A tryptophan on a helix, with a phenylalanine and other nonpolar residues for company, marked the binding site on the target, a conserved phage C-terminal domain-containing protein from the Vibrio harveyi group.

Target sequence: MTTALIKKFVMMPLSTFESDSFNGLSLGAKELLWVILAKYNGSNNGQLDVSWDNCKKSIPARRAGTFERSKAELLKSGLLVATESATEEHHTKQTFGLNWVNNRFSDDHFECASRVLDYLNAKRKELYSKLSLRHRDMRAVESNLRSIRIIMRQGYTEDQIKIVIDHLVQYWGESEKMRSYLTVPTIFNTAKFESKLDNALHWKDNHSGN

Starting minibinder, 75 residues: MDALEAMVKMMEKAKANGEPVEDVLSMFIAFIKASIDQFTKEDKEEFIEELDALGEEYPEFKEQFEKLKEIVKSS

Computed backbone of the complex, before any changes:
């Protein structure tokens, strides 16, 4: 079971953390930004409390002056914006918002692993449909997605992985016993993946020509 | 993307660019310290388990994940 704090809060898109705005920040400003992200809960953008008292126990800065310089960096960069208070009461603190919150991550191993799992399930479904058998998807749970990411982390491309899947669906699809091997743990075994790729590339060369 | 995914991507980028991975770790320590009052005992246990899983997935960053575990355990 994953906590709501760990899994639902932080949406920093690839474009933001690759941006000149982010990478031009001092370490202190980057640390402060992460503290602000820790306080973001999905519903409180524009209402964030960015004060020395609220941040001081979390950041390495030992003095309010250092904190204020980091906060000024964030405001100048445009990553943090001052917002109007939700109330007109004289006692309301200045509130802040994160300027990129609605962006989504687009190109990484996490998205690629999801696409690979979808591809495997589509090929399994196609195979089982031809045999008039019922198909159940491999679930999109973290253990499955992580296994795929580990293979990608070893330098295998999405295209190479798809070639392996194509070959194994054809080769293992011949019998009930062999079809049972079309699972994420079996296919994405790090000790055996290189040989699976070699076999799949050989198979593809003999079926695709060049 | 969740906070752990973002941290991993930042560490990968830092390594690829020849920048200190420890700067990314410093950012995430600040993140944990800002969050820790909201962690139940179960939340801490789950977080430690996820850090262990990340250490298996990213052995090149295992030392950093171990440091993060120590921050959680000491809280």
């Amino acid at each position: 079971m994953t906590t709501a704090l760990i899994k639902k809060f932080v949406m920093m898109p690839l474009s933001t953390f690759e941006s000149d705005s982010f990478n031009g920040l001092s370490l202190g400003a980057k640390e402060l930004l992460w503290v602000i992200l820790a306080k973001y809960n999905g519903s409180n953008n524009g209402q964030l409390d960015v004060s020395w008292d609220n941040c001081k126990k979390s950041i390495p800065a030992r003095r309010a002056g250092t904190f204020e310089r980091s906060k000024a960096e964030l405001l100048k960069s445009g990553l943090l914006v001052a917002t109007e208070s939700a109330t007109e009461e004289h006692h309301t603190k200045q509130t802040f918002g994160l300027n990129w919150v609605n962006n989504r991550f687009s190109d990484d191993h996490f998205e690629c692993a999801s696409r690979v799992l979808d591809y495997l399930n589509a090929k399994r479904k196609e195979l089982y449909s031809k045999l008039s058998l019922r198909h159940r998807d491999m679930r999109a749970v973290e253990s499955n997605l992580r296994s795929i990411r580990i293979i990608m982390r070893q330098g295998y491309t999405e295209d190479q992985i798809k070639i392996v899947i194509d070959h194994l669906v054809q080769y293992w699809g011949e019998s009930e016993k062999m079809r049972s091997y079309l699972t994420v743990p079996t296919i994405f075994n790090t000790a055996k993946f290189e040989s699976k790729l070699d076999n799949a590339l050989h198979w593809k060369d003999n079926h695709s020509g060049n | 993307m969740d906070a752990l995914e973002a941290m991993v991507k930042m560490m990968e980028k830092a390594k690829a660019n020849g920048e200190p991975v420890e700067d990314v770790l410093s950012m995430f320590i600040a993140f944990i310290k800002a969050s820790i009052d909201q962690f139940t005992k179960e939340d801490k246990e789950e977080f430690i388990e996820e850090l262990d899983a990340l250490g298996e997935e990213y052995p090149e960053f295992k030392e950093q994940f171990e440091k993060l575990k120590e921050i959680v355990k000491s809280s």

Nothing was measured at the bench; every structure and outcome here came from prediction. In the starting model, the binder's first two helices met that tryptophan, Trp34. The first also covered target Phe17, while the third lay near the target's N-terminus. Each variant carried swaps in the parent sequence, meaning the best binder so far.

## Variant 1: positions 31 and 50

With tyrosine in place of Phe31 and glutamine in place of Glu50, the predicted grip neither tightened nor loosened. In a shifted pose, the ring at 31 kept target Trp34 and Ala38 but left Val10, and position 50 lost its salt bridge to target Lys7. Neither swap was kept.

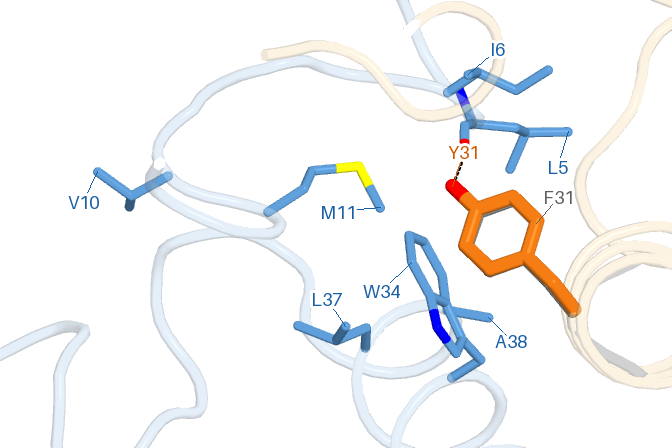
Tyrosine (orange) in place of Phe31 (gray), with target residues in blue, including Val10, Trp34 and Ala38. These views use one predicted model apiece and draw its polar contacts as dashes; only those that persist from model to model count as bonds in the text.

## Variant 2: positions 6, 30 and 43

Glycine in place of Ala6, leucine in place of Ala30 and glutamate in place of Asp43 gave far worse computed binding than the parent sequence, which stayed. Ala6 had rested on target Trp34, while the other two only grazed the target. No reliable pose emerged; glycine may have weakened the first helix, or leucine may have crowded the interface.

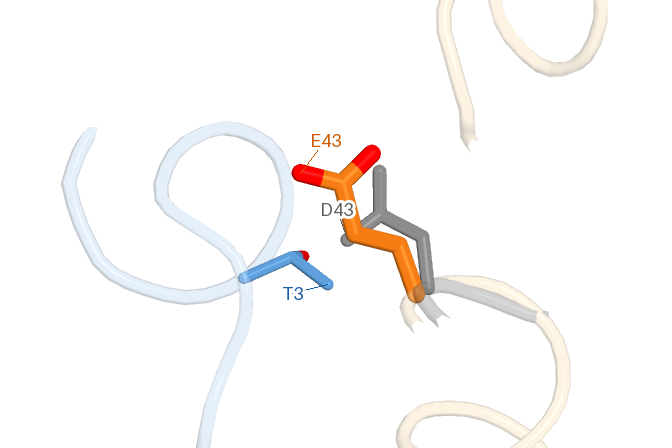
Glutamate in place of Asp43 near target Thr3, with the variant laid onto the earlier pose.

## Variant 3: positions 2, 33 and 43

Asparagine in place of Asp2, tyrosine in place of Lys33 and glutamate in place of Asp43 were predicted to make the design bind better. Position 2 left target Lys7, Tyr33 added target Pro60 to the existing Ser58 contact, and Glu43 remained peripheral. The pose shifted, and binder Met1 formed a backbone hydrogen bond with target Met12. Aromatic rings sit well against proline, though no single swap could be credited. All three entered the parent sequence.

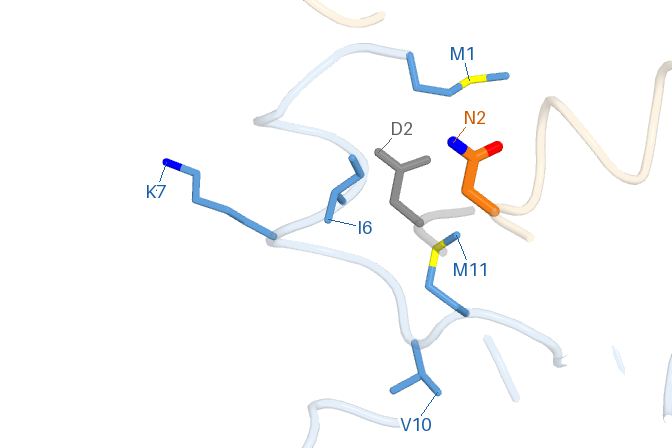
Asparagine in place of Asp2, with target Met1, Lys7 and Met11.

## Variant 4: positions 13, 27 and 28

With tyrosine in place of Lys13, asparagine in place of Met27 and valine in place of Phe28, the modelled grip loosened greatly. Lys13 had hydrogen-bonded to target Asn23, and both Met27 and Phe28 had covered target Trp34. The variant could not be placed reliably, perhaps because it offered the tryptophan less nonpolar surface, and was discarded.

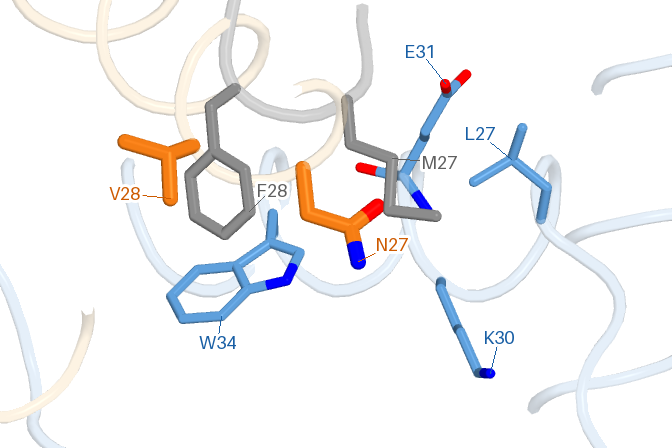
Asparagine in place of Met27 and valine in place of Phe28, with target Leu27, Lys30, Glu31 and Trp34.

## Variant 5: positions 26, 30 and 33

Against the parent sequence, predicted binding with aspartate in place of Ser26, asparagine in place of Ala30 and serine in place of Tyr33 was judged far worse. Ser26 and Ala30 had lain beside target Glu31, so charge repulsion or crowding was plausible, as was losing the ring against target Pro60. No trustworthy pose settled the matter, and the swaps were dropped.

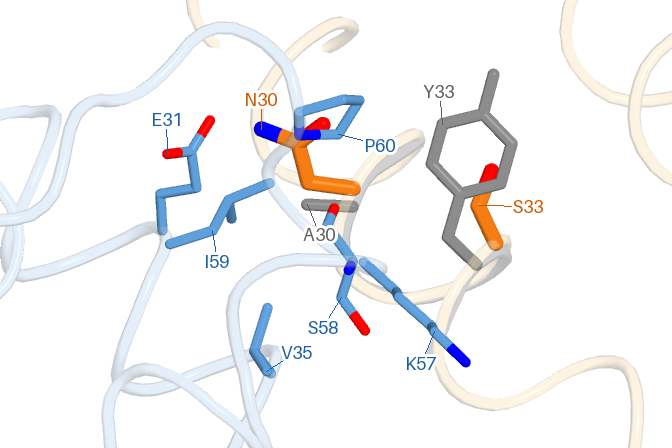
Asparagine in place of Ala30 and serine in place of Tyr33, laid onto the earlier pose, with target Glu31, Ser58 and Pro60.

## Variant 6: position 4

Glutamine in place of Leu4 was expected to make the design bind no differently. The leucine had no steady partner, and glutamine only brushed target Thr2 and Leu5, so there was probably little to lose in this pose. Leucine stayed.

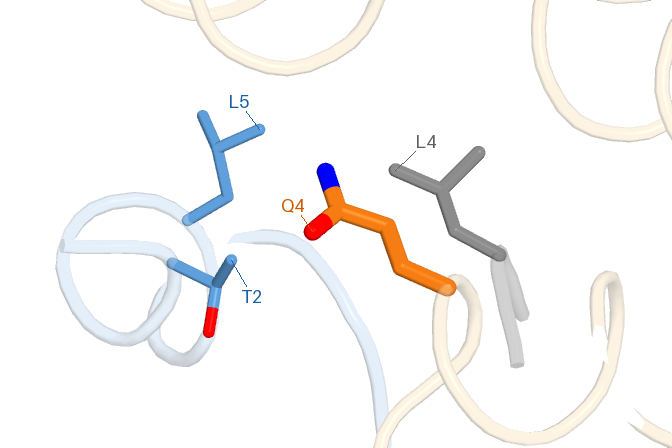
Glutamine in place of Leu4, with target Thr2 and Leu5.

## Variant 7: position 27

With phenylalanine in place of Met27, the predicted grip loosened sharply. Both side chains met target Leu27, Lys30, Glu31 and Trp34, so the local contacts did not explain the drop. Binder Tyr33 did lose target Pro60, hinting that the rigid ring fitted poorly and disturbed the second helix. The swap was rejected.

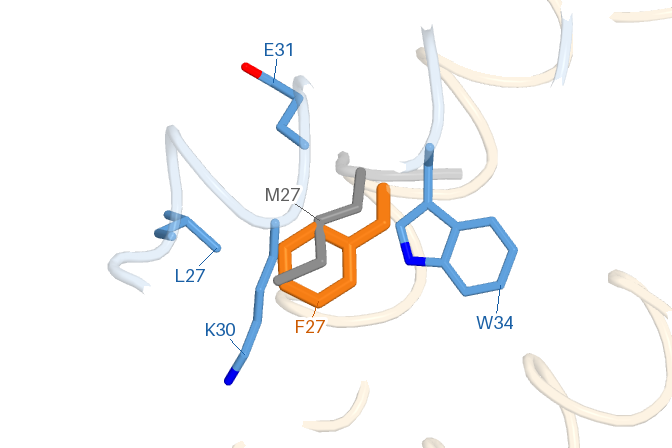
Phenylalanine in place of Met27, with target Leu27, Lys30, Glu31 and Trp34.

## Variant 8: positions 13 and 27

Arginine in place of Lys13 and isoleucine in place of Met27 gave better computed binding than the parent sequence. Arginine kept the hydrogen bond to target Asn23, adding a salt bridge to target Glu18 and contact with Phe17, as suits its flat, charged tip. Isoleucine retained methionine's partners with a compact, less flexible nonpolar chain. Either could have helped, and both were carried forward.

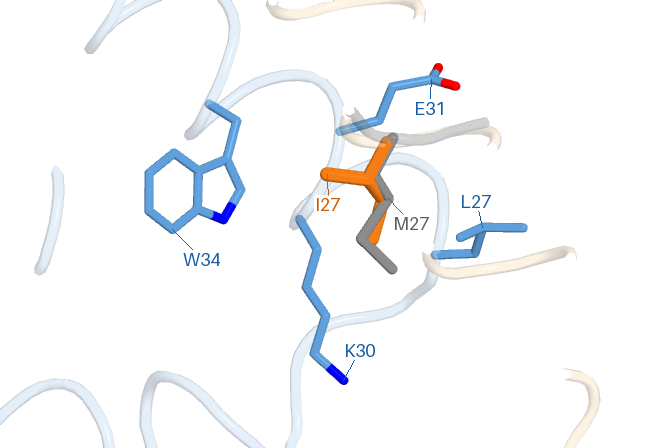
Isoleucine in place of Met27, with target Leu27, Lys30, Glu31 and Trp34.

## Variant 9: positions 9 and 46

Arginine in place of Lys9 and aspartate in place of Glu46 made no clear difference to predicted binding. Arginine lay against target Phe17 as lysine had, and the shorter acid gave up only faint contact with target Thr3 and Ala4. The parent sequence stood.

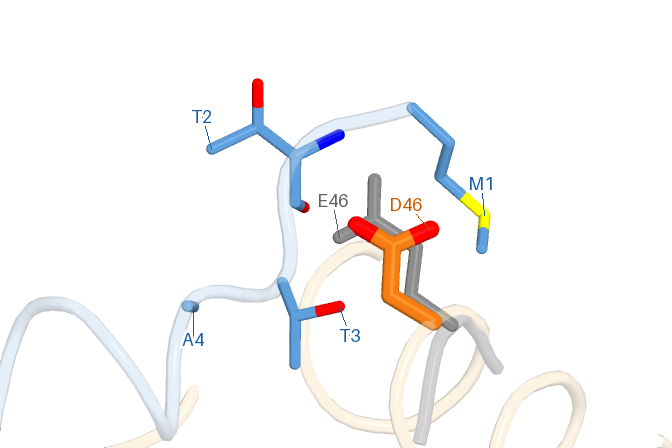
Aspartate in place of Glu46, with target Thr3 and Ala4.

## Variant 10: positions 13, 33 and 39

With lysine in place of Arg13, arginine in place of Tyr33 and methionine in place of Phe39, the modelled grip held about steady. Lysine kept target Asn23 but lost Glu18 and Phe17, suggesting that the salt bridge was dispensable. Arg33 still reached target Ser58 and Pro60, so an aromatic ring seemed optional there. Met39 left target Leu5 and merely skimmed Lys8. None was adopted.

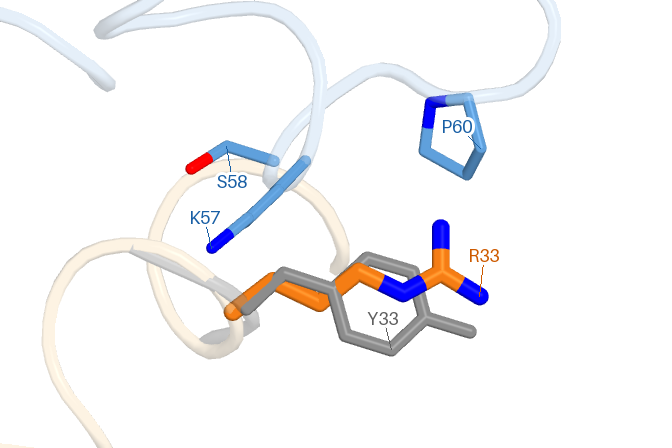
Arginine in place of Tyr33, with target Lys57, Ser58 and Pro60.

## Variant 11: positions 2 and 38

A variant with glutamine in place of Asn2 and aspartate in place of Gln38 was judged equivalent to the parent sequence in predicted binding. Position 2 still met target Ile6 and Met11. The hydrogen bond from position 38 to target Lys8 also survived, presumably because it used the backbone. Both swaps were set aside.

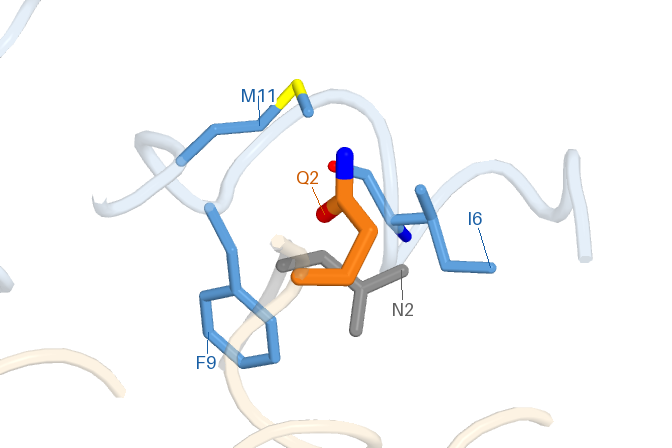
Glutamine in place of Asn2, with target Ile6, Phe9 and Met11.

## Variant 12: position 50

Leucine in place of Glu50 was predicted to make the design bind better. By now the glutamate had no salt bridge and only grazed target Met1; leucine touched target Thr2 and Phe9 just as lightly. The gains lay elsewhere: the backbone of binder Ala3 hydrogen-bonded to target Val10 and Trp34, and binder Leu4 settled against target Phe9, although binder Phe28 and Ala30 lost some packing. Removing a charge may have let this nonpolar stretch of the target nestle closer. Leu50 joined the parent sequence.

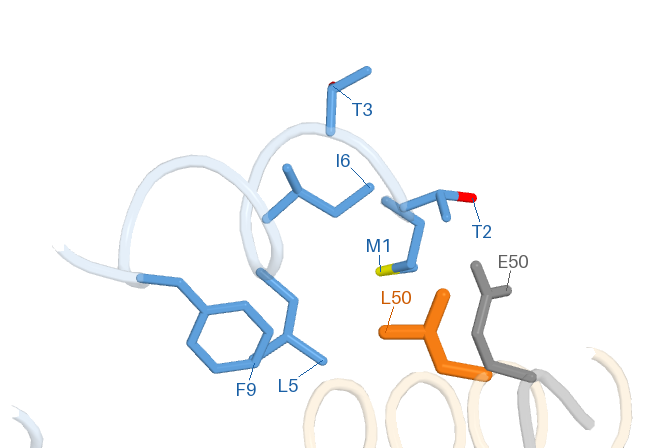
Leucine in place of Glu50, with target Met1, Thr2 and Phe9.

## Variant 13: position 6

With methionine in place of Ala6, the computed grip loosened. Methionine kept target Phe17 and Trp34 and added Met12, but binder Ala3 lost its hydrogen bonds to target Val10 and Trp34. The extra bulk probably held the neighbouring backbone away from the target. Alanine stayed.

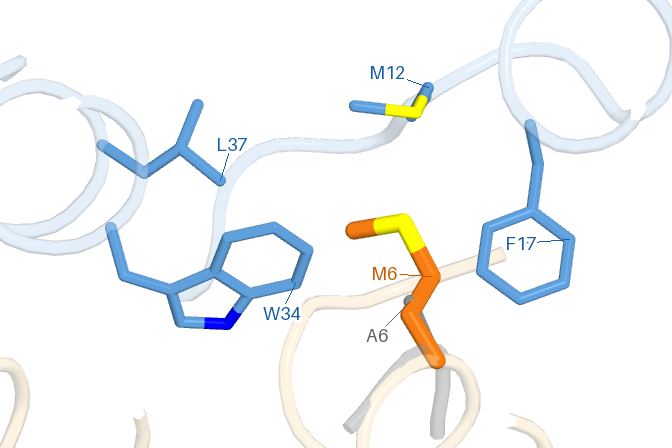
Methionine in place of Ala6, with target Met12, Phe17 and Trp34.

## Variant 14: position 39

Compared with the parent sequence, methionine in place of Phe39 gave equivalent predicted binding. Both leaned on target Leu5, which suggested that either nonpolar side chain could serve in this binder loop. Phenylalanine was retained.

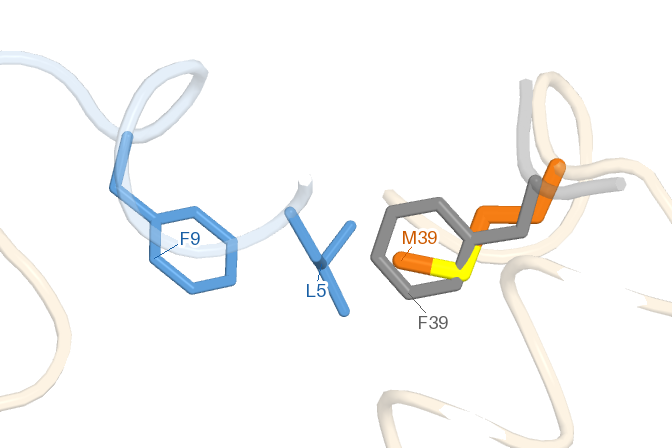
Methionine in place of Phe39, with target Leu5 and Phe9.

## Variant 15: positions 30 and 34

Tryptophan in place of Ala30 and glutamine in place of Ala34 were predicted to make the design bind far worse. Ala30 had brushed target Glu31, Val35, Ser58 and Ile59; the new ring pressed on Ser58, while position 34 lost target Val35. Despite some new contacts elsewhere, binder Ala3 lost its hydrogen bond to target Trp34, Met7 lost contact with that ring, and binder Met10 left target Phe22. The larger side chains may have prevented a close approach, and neither was kept.

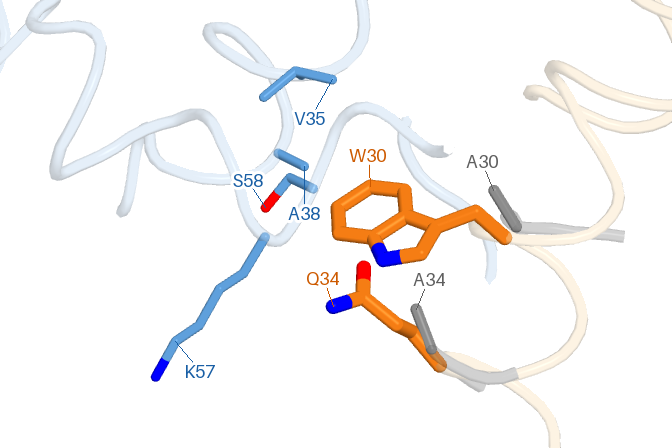
Tryptophan in place of Ala30 and glutamine in place of Ala34, with target Val35 and Ser58 and the old binder laid onto the new pose.

## The resulting design

Variant 12 was the best overall, with a confidently modelled interface and far better predicted binding than the start. It carried Asn2, Arg13, Ile27, Tyr33, Glu43 and Leu50.

Final sequence: MNALEAMVKMMERAKANGEPVEDVLSIFIAFIYASIDQFTKEEKEEFIELLDALGEEYPEFKEQFEKLKEIVKSS

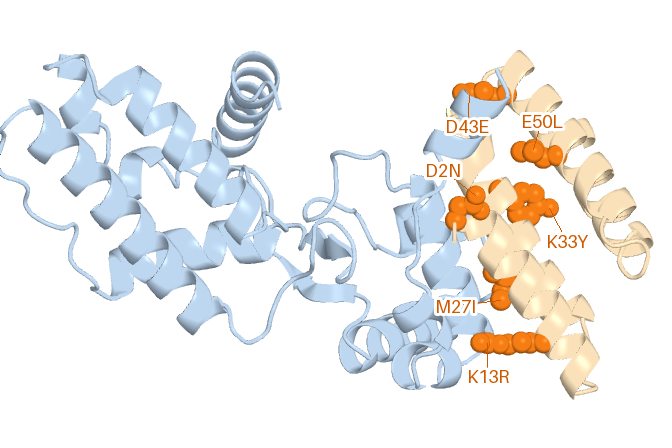
The final complex, with the target pale blue, the binder pale orange and side chains that differ from the start as orange spheres.

The predictions favored a nonpolar cover for target Trp34, supplied by binder Ala3, Ala6, Met7, Met10, Ile27 and Phe31, with the first helix extending it over target Phe17. Position 27 suited a medium-sized aliphatic chain, and position 50 preferred leucine to glutamate. Alanine at 6 appeared to leave room for hydrogen bonds from the binder's N-terminal backbone, and alanines at 30 and 34 also seemed preferable, though these were tested only in combinations.

Other binder positions allowed a choice: lysine or arginine at 9 and 13, tyrosine or arginine at 33 to reach target Pro60, and phenylalanine or methionine at 39. The predictions argued against phenylalanine at 27 and bulk at 6 and, less certainly, against enlarging 30 or 34, placing an acid beside target Glu31, or thinning the nonpolar cover on target Trp34.